The surface that the binder covered was a largely hydrophobic stretch of β-strands, bordered by a helix and by loops with exposed backbone groups. It belonged to a VRR-NUC domain-containing protein from unclassified Caudoviricetes, and the sequence used may represent a single domain.

Target sequence: MNSKENVATEKVLEKTLAGKLNKIPGIWCIKLSAQFITGIPDRMVICRGGYVAFVEVKGTGLKPRRSQEVIHDKIRALGFDMFVLDNPEQRDKMIEYFKSKVKPIEPITKVMSL

Starting minibinder, 78 residues: MSPSVRRLDRTVRRDPNASPERRREQVRRVLVDAADAGASEDDMSDAAVLAWATLVDVPGGLEALADAAREYYRRRFE

Here is the predicted structure of the unmutated complex.
């Protein structure tokens, strides 16, 4: 491997994560980032078959702020996966992970809901 | 301005004392109706941000947001 670094800015990581994910059939990476909403994760990722997770992207070596961590812990306590990623290798592993969550399109089996 | 954001904002402002259950349903309806109307990606993103802000401190709110997102996905892609 000739790569000397596993480093990227937050902006590059977030943009390339979302761009790669949104090209995969069965995955929708929704932007949630907003400047004035405390702790909101950068992305919500939906995979066909019902899997939902949240992703916060940081520049390499950076950690979420404490106010973000409080909200991230609440998300995890509710049973959602809440990921923090800060490097290209993690991004690529996360993309493969989300691909593994996608279920095939199946014929609808009717289930009576009461 | 995003149509779905405008609609959700109006809904919340007209009902400032909504119960947690009602607030969750208000958000779900706006997101699902936007999906059925073919809202752009930017509109849905802006609506999701406002939905988060509306629900993050509501009991059961984030679960309802995730449920609405799952329902949206089924309607758009299945």
């Amino acid at each position: 491997m000739n790569s000397k670094e596993n480093v990227a800015t937050e902006k590059v990581l977030e943009k390339t994560l979302a761009g790669k994910l949104n090209k995969i059939p069965g995955i929708w990476c929704i932007k949630l980032s907003a400047q004035f909403i405390t702790g909101i994760p950068d992305r919500m990722v939906i995979c066909r078959g019902g899997y939902v997770a949240f992703v916060e992207v940081k520049g390499t070596g950076l950690k979420p702020r404490r106010s973000q961590e409080v909200i991230h812990d609440k998300i995890r306590a509710l049973g959602f996966d809440m990921f923090v990623l800060d490097n290209p290798e993690q991004r690529d592993k996360m993309i493969e992970y989300f691909k593994s969550k996608v279920k095939p399109i199946e014929p609808i089996t009717k289930v009576m809901s009461l | 301005m995003s149509p779905s954001v405008r609609r959700l904002d109006r809904t919340v402002r007209r009902d400032p004392n909504a119960s947690p259950e009602r607030r969750r349903e208000q958000v779900r309806r706006v997101l699902v109706d936007a999906a059925d109307a073919g809202a752009s990606e930017d509109d849905m993103s802006d609506a999701a941000v406002l939905a988060w802000a509306t629900l993050v401190d509501v009991p059961g709110g984030l679960e309802a947001l995730a449920d609405a997102a799952r329902e949206y996905y089924r309607r758009r892609f299945e």

Nothing here was measured; every structure and every effect on binding was predicted.

The starting binder met the target mainly through its third and fourth helices. From helix 3, Trp52 lay among the target's Ile40, Pro41, Phe54, Ile71 and Ile75. From helix 4, Arg70 and Tyr73 formed hydrogen bonds to the target's backbone at Gly50 and Gly26, respectively. Each step made one or more swaps in the template, meaning the best binder up to that point.

## Step 1: Leu62 to Phe

The binding prediction for Leu62 to Phe was a large loss. In helix 4, the leucine had rested against the target's Leu78, whereas the variant could not be placed reliably on the target. Both side chains are hydrophobic, so the size and rigidity of the ring were the likelier problem. Leu62 stayed.

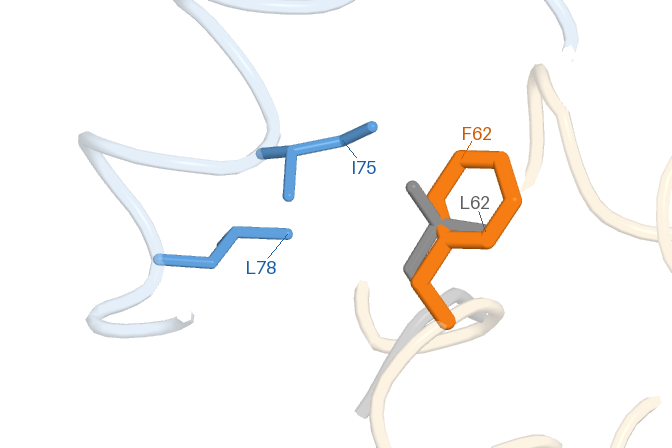
Leu62 to Phe, laid onto the earlier pose, with the old side chain gray, the new one orange and the target's Ile75 and Leu78 blue. Dashes in these pictures mark polar contacts in a single prediction; only those that persist from model to model count as bonds in the text.

## Step 2: Glu41 to Ala

As for Glu41 to Ala, this binder was predicted to hold the target far more loosely. The glutamate, in helix 3, had only grazed the target's Asn22 and Trp28, yet no dependable complex emerged without it. Such faint contacts did not explain the loss, and the swap was dropped.

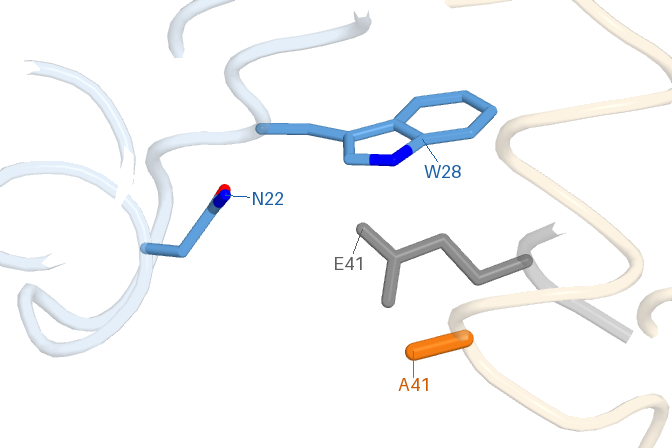
Glu41 to Ala beside the target's Asn22 and Trp28.

## Step 3: Ser45 to Met

The binder with Ser45 to Met fell far short of the template in predicted binding. From helix 3, the serine had hydrogen-bonded to the backbone of the target's Lys31; with methionine, the binding mode became uncertain. A longer side chain lacking a hydroxyl probably could not approach that strand in the same way. Ser45 was retained.

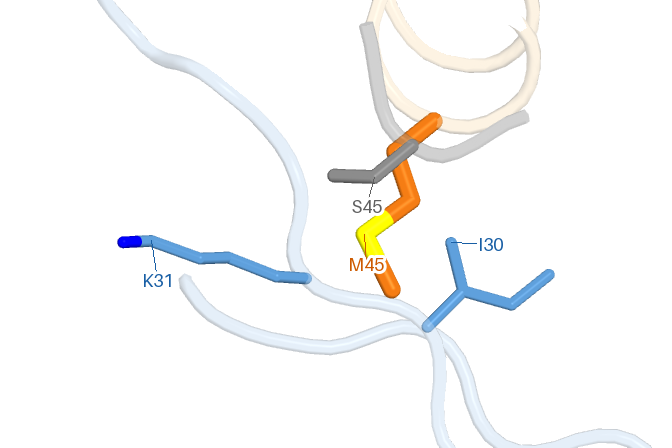
Ser45 to Met near the target's Ile30 and Lys31.

## Step 4: Glu63 to Pro and Tyr73 to Phe

The expected effect of Glu63 to Pro with Tyr73 to Phe was much weaker binding. In helix 4, Glu63 had touched the target's Leu78, while Tyr73 had bonded to the target's Gly26 and leaned on its Trp28, Ile46 and Arg48. The variant had no convincing placement. Proline can disturb a helix and phenylalanine lacks tyrosine's hydroxyl, but this step could not separate their effects. The pair was discarded.

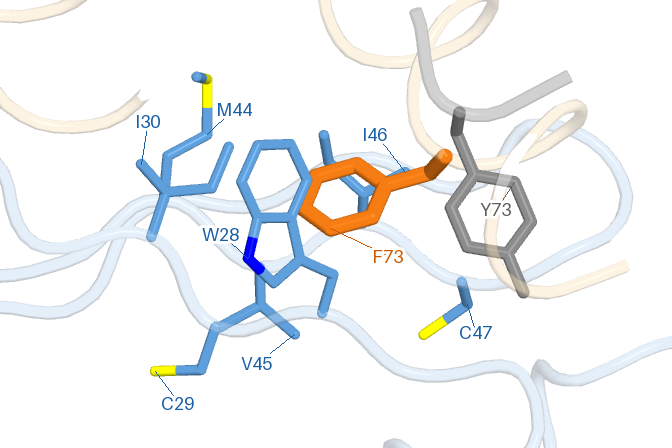
Tyr73 to Phe, laid onto the earlier pose, with target residues including Trp28, Ile30, Met44 and Ile46.

## Step 5: Val49 to Ser

Computed affinity following Val49 to Ser turned out higher. The valine in helix 3 had touched the target's Leu32. Serine instead hydrogen-bonded to the backbone of the target's Ser33 and lay against its Phe36. The binder's Val5 and Leu50 also reached that ring, and Asp46 gained a hydrogen bond to the target's Gln35. A small polar side chain apparently let the helix settle against this loop. The variant became the template.

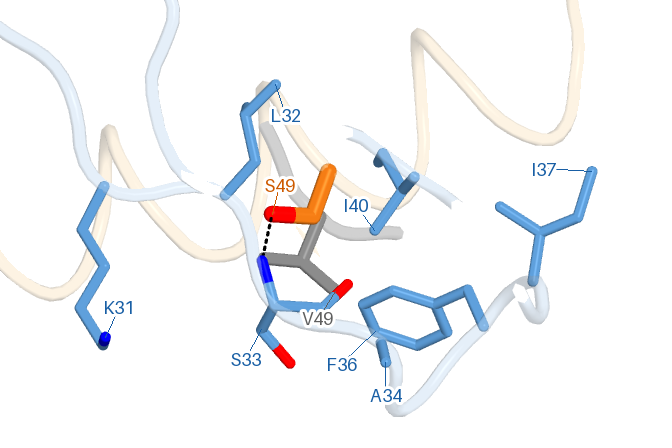
Val49 to Ser with target residues including Leu32, Ser33 and Phe36.

## Step 6: Ala53 to Gln

For Ala53 to Gln, the predicted result was a loss of binding. Both residues, in helix 3, contacted the target's Phe36 and Ile37, so the longer side chain found no new partner. Its polar amide may have suited those hydrophobic neighbours less well than a methyl group did. The template kept Ala53.

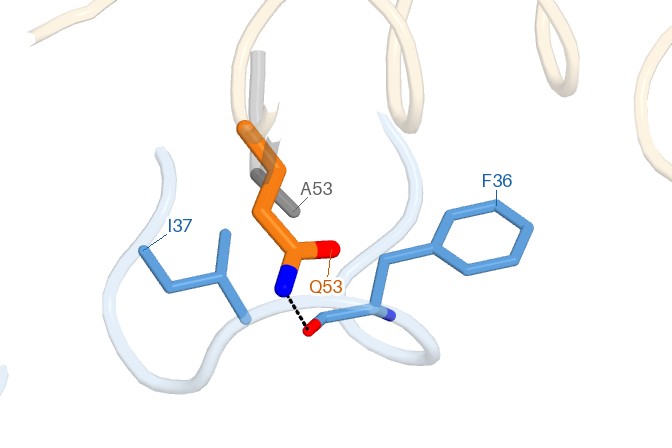
Ala53 to Gln next to the target's Phe36 and Ile37.

## Step 7: Leu50 to Glu

With Leu50 to Glu, the binder was modelled as binding more loosely. This helix 3 position still met the target's Phe36, and Trp52 gained contact with the target's Leu32. However, the binder's Met44 left the target's Trp28, and Asp46 lost its bond to the target's Gln35. A carboxylate was probably a poor partner for an aromatic ring, since shielding a charge from water is costly. Leu50 stayed.

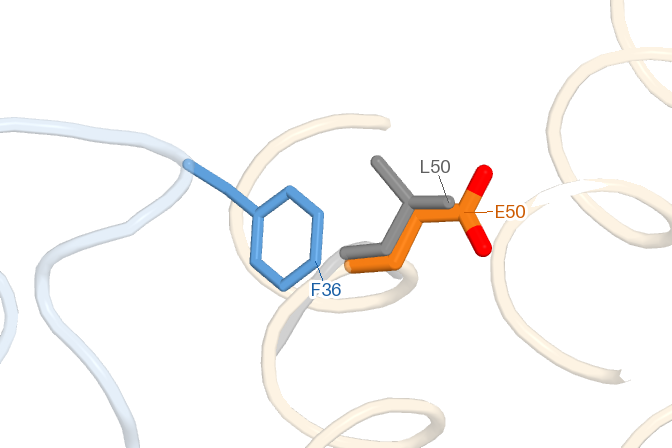
Leu50 to Glu beside the target's Phe36.

## Step 8: Ser49 to Thr

The binder carrying Ser49 to Thr was predicted to underperform the template by a wide margin. Serine had bonded to the target's Ser33 and touched its Phe36, but threonine gave no trustworthy bound structure. Threonine keeps the hydroxyl while branching like valine, which suggested that there was little room for a branch beside this loop. The swap was rejected.

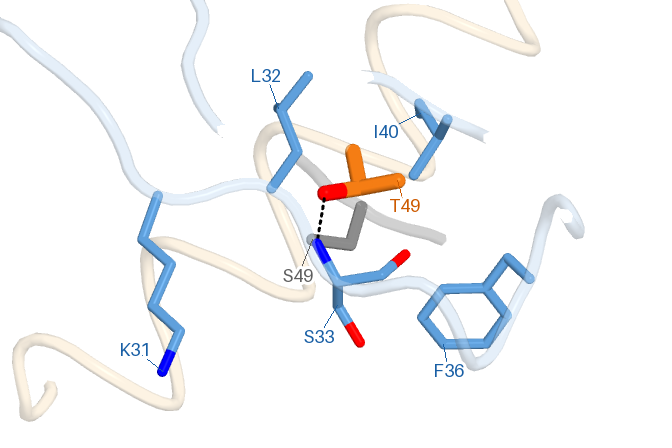
Ser49 to Thr with target residues including Leu32, Ser33 and Phe36.

## Step 9: Glu63 to Pro

The predicted effect of Glu63 to Pro alone was stronger binding. In this template the glutamate lay against the target's Phe80, as did the proline, so contacts did not explain the gain. Proline may have steadied the early part of helix 4, and it was carried forward. This cast suspicion on Tyr73 to Phe in step 4, although the template had changed in between.

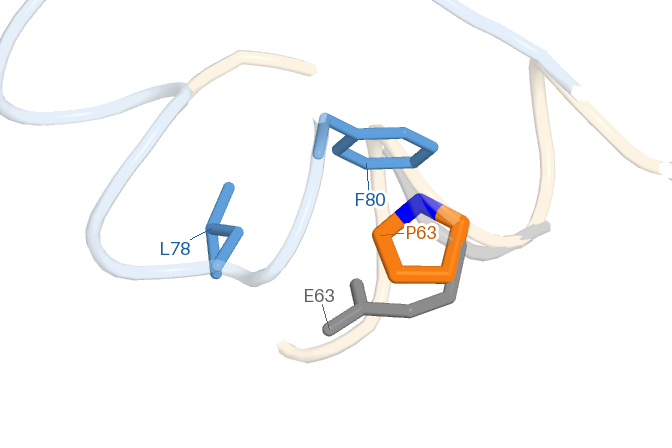
Glu63 to Pro near the target's Leu78 and Phe80.

## Step 10: Ala66 to Leu

Modelled affinity after Ala66 to Leu came out far lower. Leucine met the same target residues as alanine, Val52 and Phe80. Although Ser49 added contact with the target's Ser33, the binder's Trp52, Pro63 and Ala69 parted from the target's Ile71, Phe80 and Ile46, respectively. The extra bulk seemed to wedge helix 4 away from the surface. Ala66 remained.

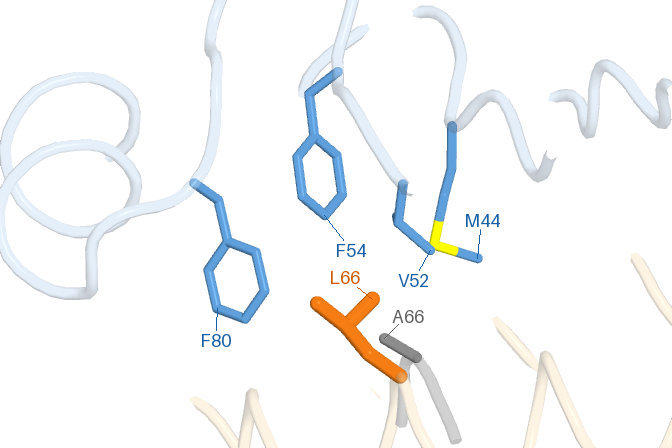
Ala66 to Leu among the target's Met44, Val52, Phe54 and Phe80.

## Step 11: Ser49 to Val and Ala66 to His

The computed verdict on Ser49 to Val with Ala66 to His was a large loss of binding. Ser49 had bonded to the target's Ser33, and Ala66 had fitted against the target's Val52 and Phe80; where the variant would sit was unclear. It lacked a hydroxyl at one site and carried more bulk at the other, so either swap could have contributed. Neither was kept.

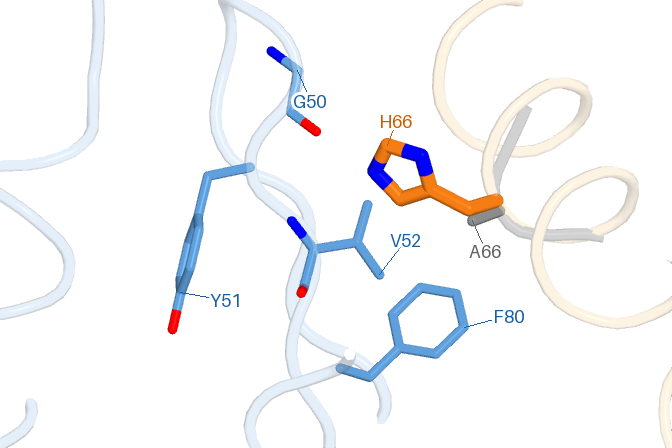
Ala66 to His, laid onto the earlier pose, near the target's Gly50, Tyr51, Val52 and Phe80.

## Step 12: Ser49 to Gly and Ala53 to Asn

Given Ser49 to Gly and Ala53 to Asn, the binder was expected to bind far more loosely. Glycine lost the bond to the target's Ser33 and only skimmed that loop, while asparagine kept contact with the target's Ile37 but not its Phe36. Ser45 and Asp46 formed new hydrogen bonds to the target's Ser33, and Ala48 reached its Ile30, apparently without compensating. The loss could not be assigned to either swap, and the template stood.

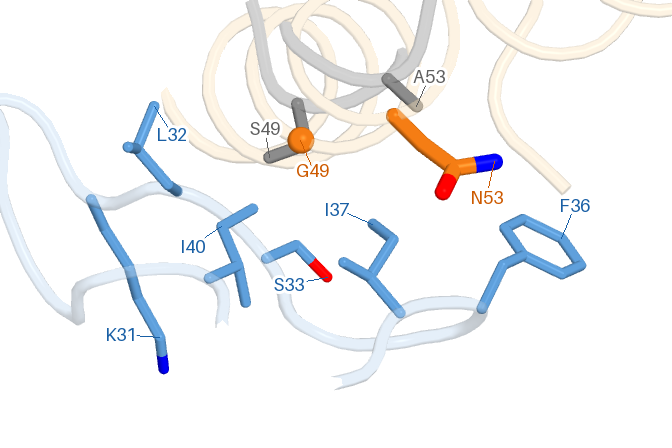
Ser49 to Gly and Ala53 to Asn with target residues including Ser33, Phe36 and Ile37.

## Step 13: Ala48 to Phe

The binder with Ala48 to Phe was predicted to outbind the template. From helix 3, alanine had scarcely reached the target's Ile30 and Leu32, whereas the ring spread over the target's Trp28, Ile30 and Met44. Tyr73 gained contact with the target's Arg48 but lost its bond to the target's Gly26, and Trp52 drew away from the target's Ile37 and Ile71. Covering the hydrophobic strands probably outweighed those losses. This became the template.

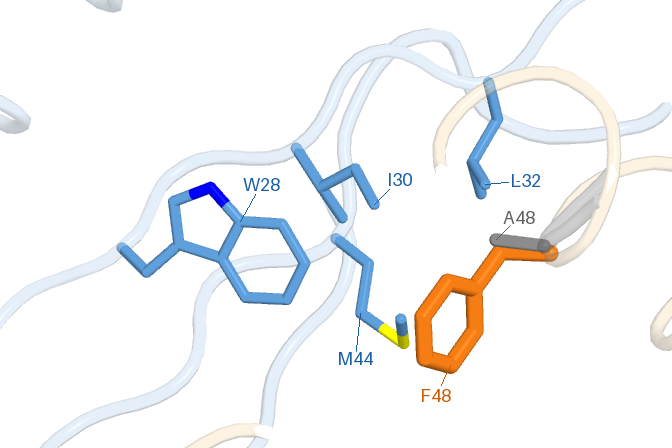
Ala48 to Phe against the target's Trp28, Ile30, Leu32 and Met44.

## Step 14: Trp52 to Phe

Trp52 to Phe was expected to make binding neither appreciably stronger nor weaker. The smaller ring kept the target's Ile40, Pro41, Phe54 and Ile75 as partners and added its Ile71. Elsewhere, the backbone of Val56 lost a hydrogen bond to the target's Lys74, and Ala69 left the target's Met44. Either aromatic residue seemed to serve in this pocket, and the template was unchanged.

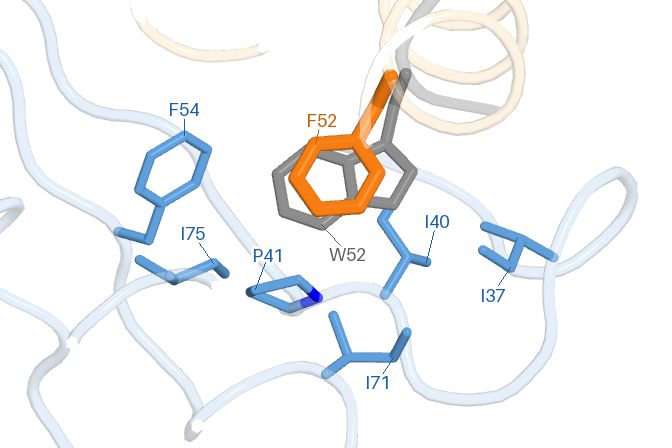
Trp52 to Phe among the target's Ile37, Ile40, Pro41, Phe54, Ile71 and Ile75.

## Step 15: Tyr72 to Met

Predicted affinity following Tyr72 to Met was about the same. Methionine, like tyrosine, reached from helix 4 to the target's Trp28. The binder's Arg76 gained contact with that tryptophan while Phe48 lost it, so an aromatic ring at position 72 appeared dispensable. The swap was not adopted.

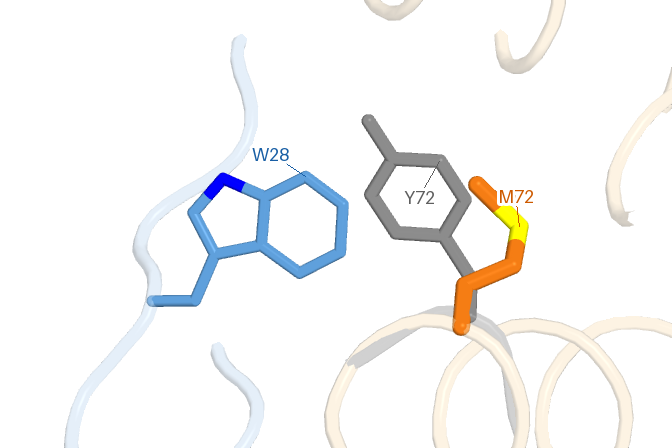
Tyr72 to Met beside the target's Trp28.

## Step 16: Ala66 to Phe

The binding prediction for Ala66 to Phe was a loss. The ring stayed against the target's Phe80 but exchanged the target's Val52 for its Phe54. Ser49 and Trp52 gained contacts along the target's loop, yet Pro63 left the target's Phe80 and Val56 lost its bond to the target's Lys74. As with leucine, though less severely, bulk here seemed to disturb the surrounding fit. Ala66 was kept.

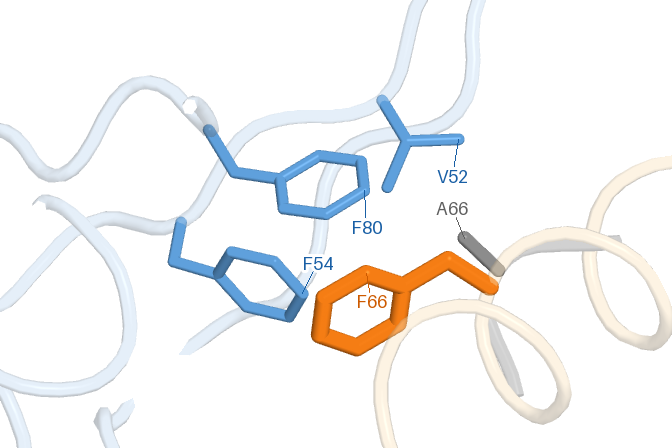
Ala66 to Phe near the target's Val52, Phe54 and Phe80.

## Step 17: Leu62 to Tyr

As for Leu62 to Tyr, the modelled hold on the target was much looser. Tyrosine kept leucine's contact with the target's Leu78 and added its Phe80. Ser49 also gained contact with the target's Ser33, and Tyr73 regained its bond to the target's Gly26. These gains did not explain the outcome, but together with step 1 the result suggested that aromatic rings fitted poorly here. Leu62 stayed.

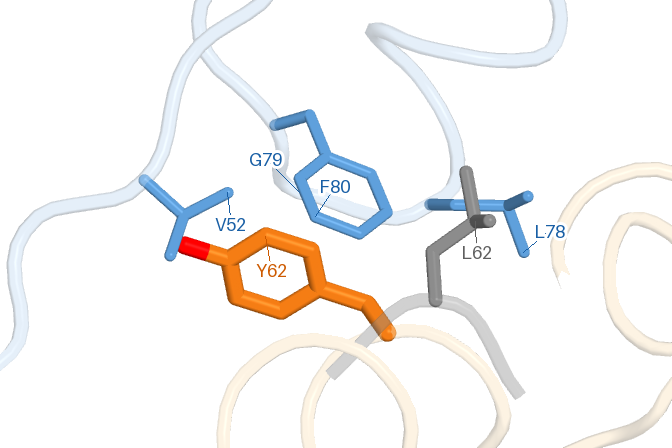
Leu62 to Tyr, with the old binder laid onto the new pose, near the target's Val52, Leu78, Gly79 and Phe80.

## Step 18: Asp46 to Asn

The binder with Asp46 to Asn roughly matched the template in computed binding. Both side chains hydrogen-bonded from helix 3 to the target's Gln35, and Ser49 picked up contact with the target's Ser33. A glutamine can pair with either a carboxylate or an amide, so the charge was probably unnecessary. The template retained Asp46.

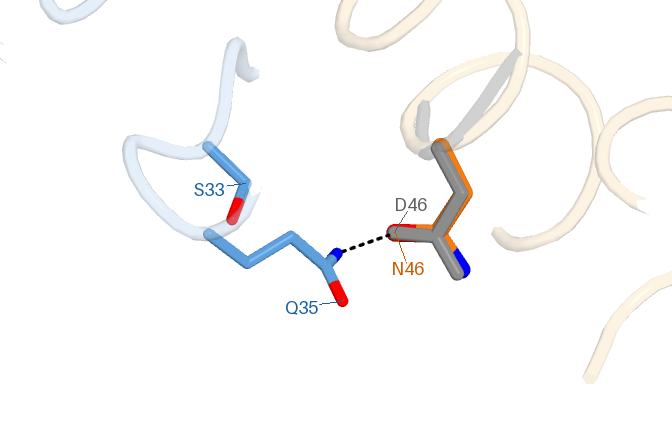
Asp46 to Asn beside the target's Ser33 and Gln35.

## Step 19: Trp52 to Phe and Tyr72 to Ala

The expected effect of Trp52 to Phe with Tyr72 to Ala was stronger binding. Phe52 again added the target's Ile71 to its pocket contacts, while Ala72 only brushed the target's Trp28, where tyrosine had rested. The binder's Met44 now met that tryptophan, Leu62 reached the target's Ile75, and Leu65 reached the target's Met44, although Val56 lost its bond to the target's Lys74.

The smaller side chains may have let both helices sit closer. Since Trp52 to Phe alone had made little difference, the gain probably arose from Tyr72 to Ala or from the combination. Both swaps were kept.

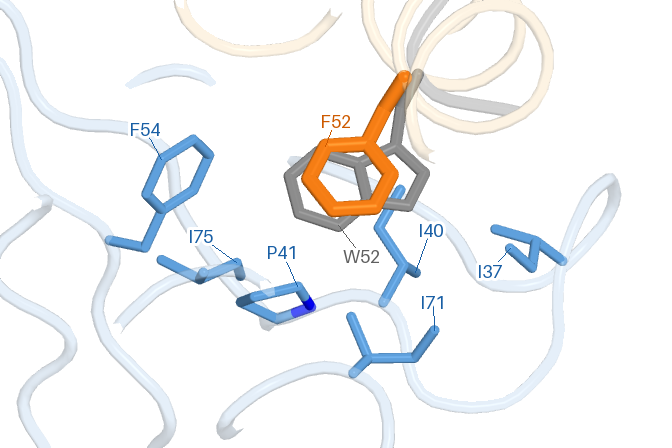
Trp52 to Phe with the target's Ile37, Ile40, Pro41, Phe54, Ile71 and Ile75.

## What the predictions favored

The design from step 19 was the best overall, with far better predicted binding than the start. It carried Ala48 to Phe, Val49 to Ser, Trp52 to Phe, Glu63 to Pro and Tyr72 to Ala.

Final sequence: MSPSVRRLDRTVRRDPNASPERRREQVRRVLVDAADAGASEDDMSDAFSLAFATLVDVPGGLPALADAAREAYRRRFE

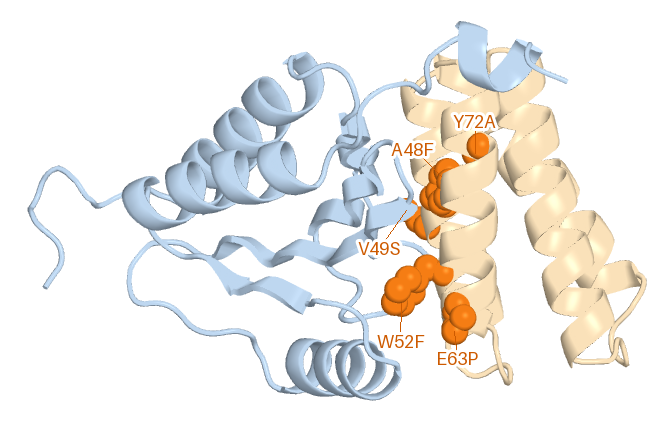
The final complex, with the target pale blue, the binder pale orange and the side chains that differ from the start as orange spheres.

On binder helix 3, the predictions favored phenylalanine at 48 over the target's hydrophobic strands and an aromatic ring at 52 in the neighbouring pocket. They favored serines at 45 and 49 for hydrogen bonds to the target's backbone, with nonpolar Leu50 and Ala53 against the target's Phe36. Position 46 accepted aspartate or asparagine, and Glu41 was worth keeping for reasons the contacts did not reveal.

On binder helix 4, they favored leucine at 62, proline at 63 and alanine at 66, with a small residue at 72 when paired with Phe52. Arg70 and Tyr73 remained in the interface, and Asp57 in the preceding loop formed a salt bridge with the target's Lys74, though none of these was tested alone. The binder choices that the predictions disfavored were aromatic rings at 62, bulk at 45 or 66, branching at 49, a negative charge at 50 and a larger polar side chain at 53.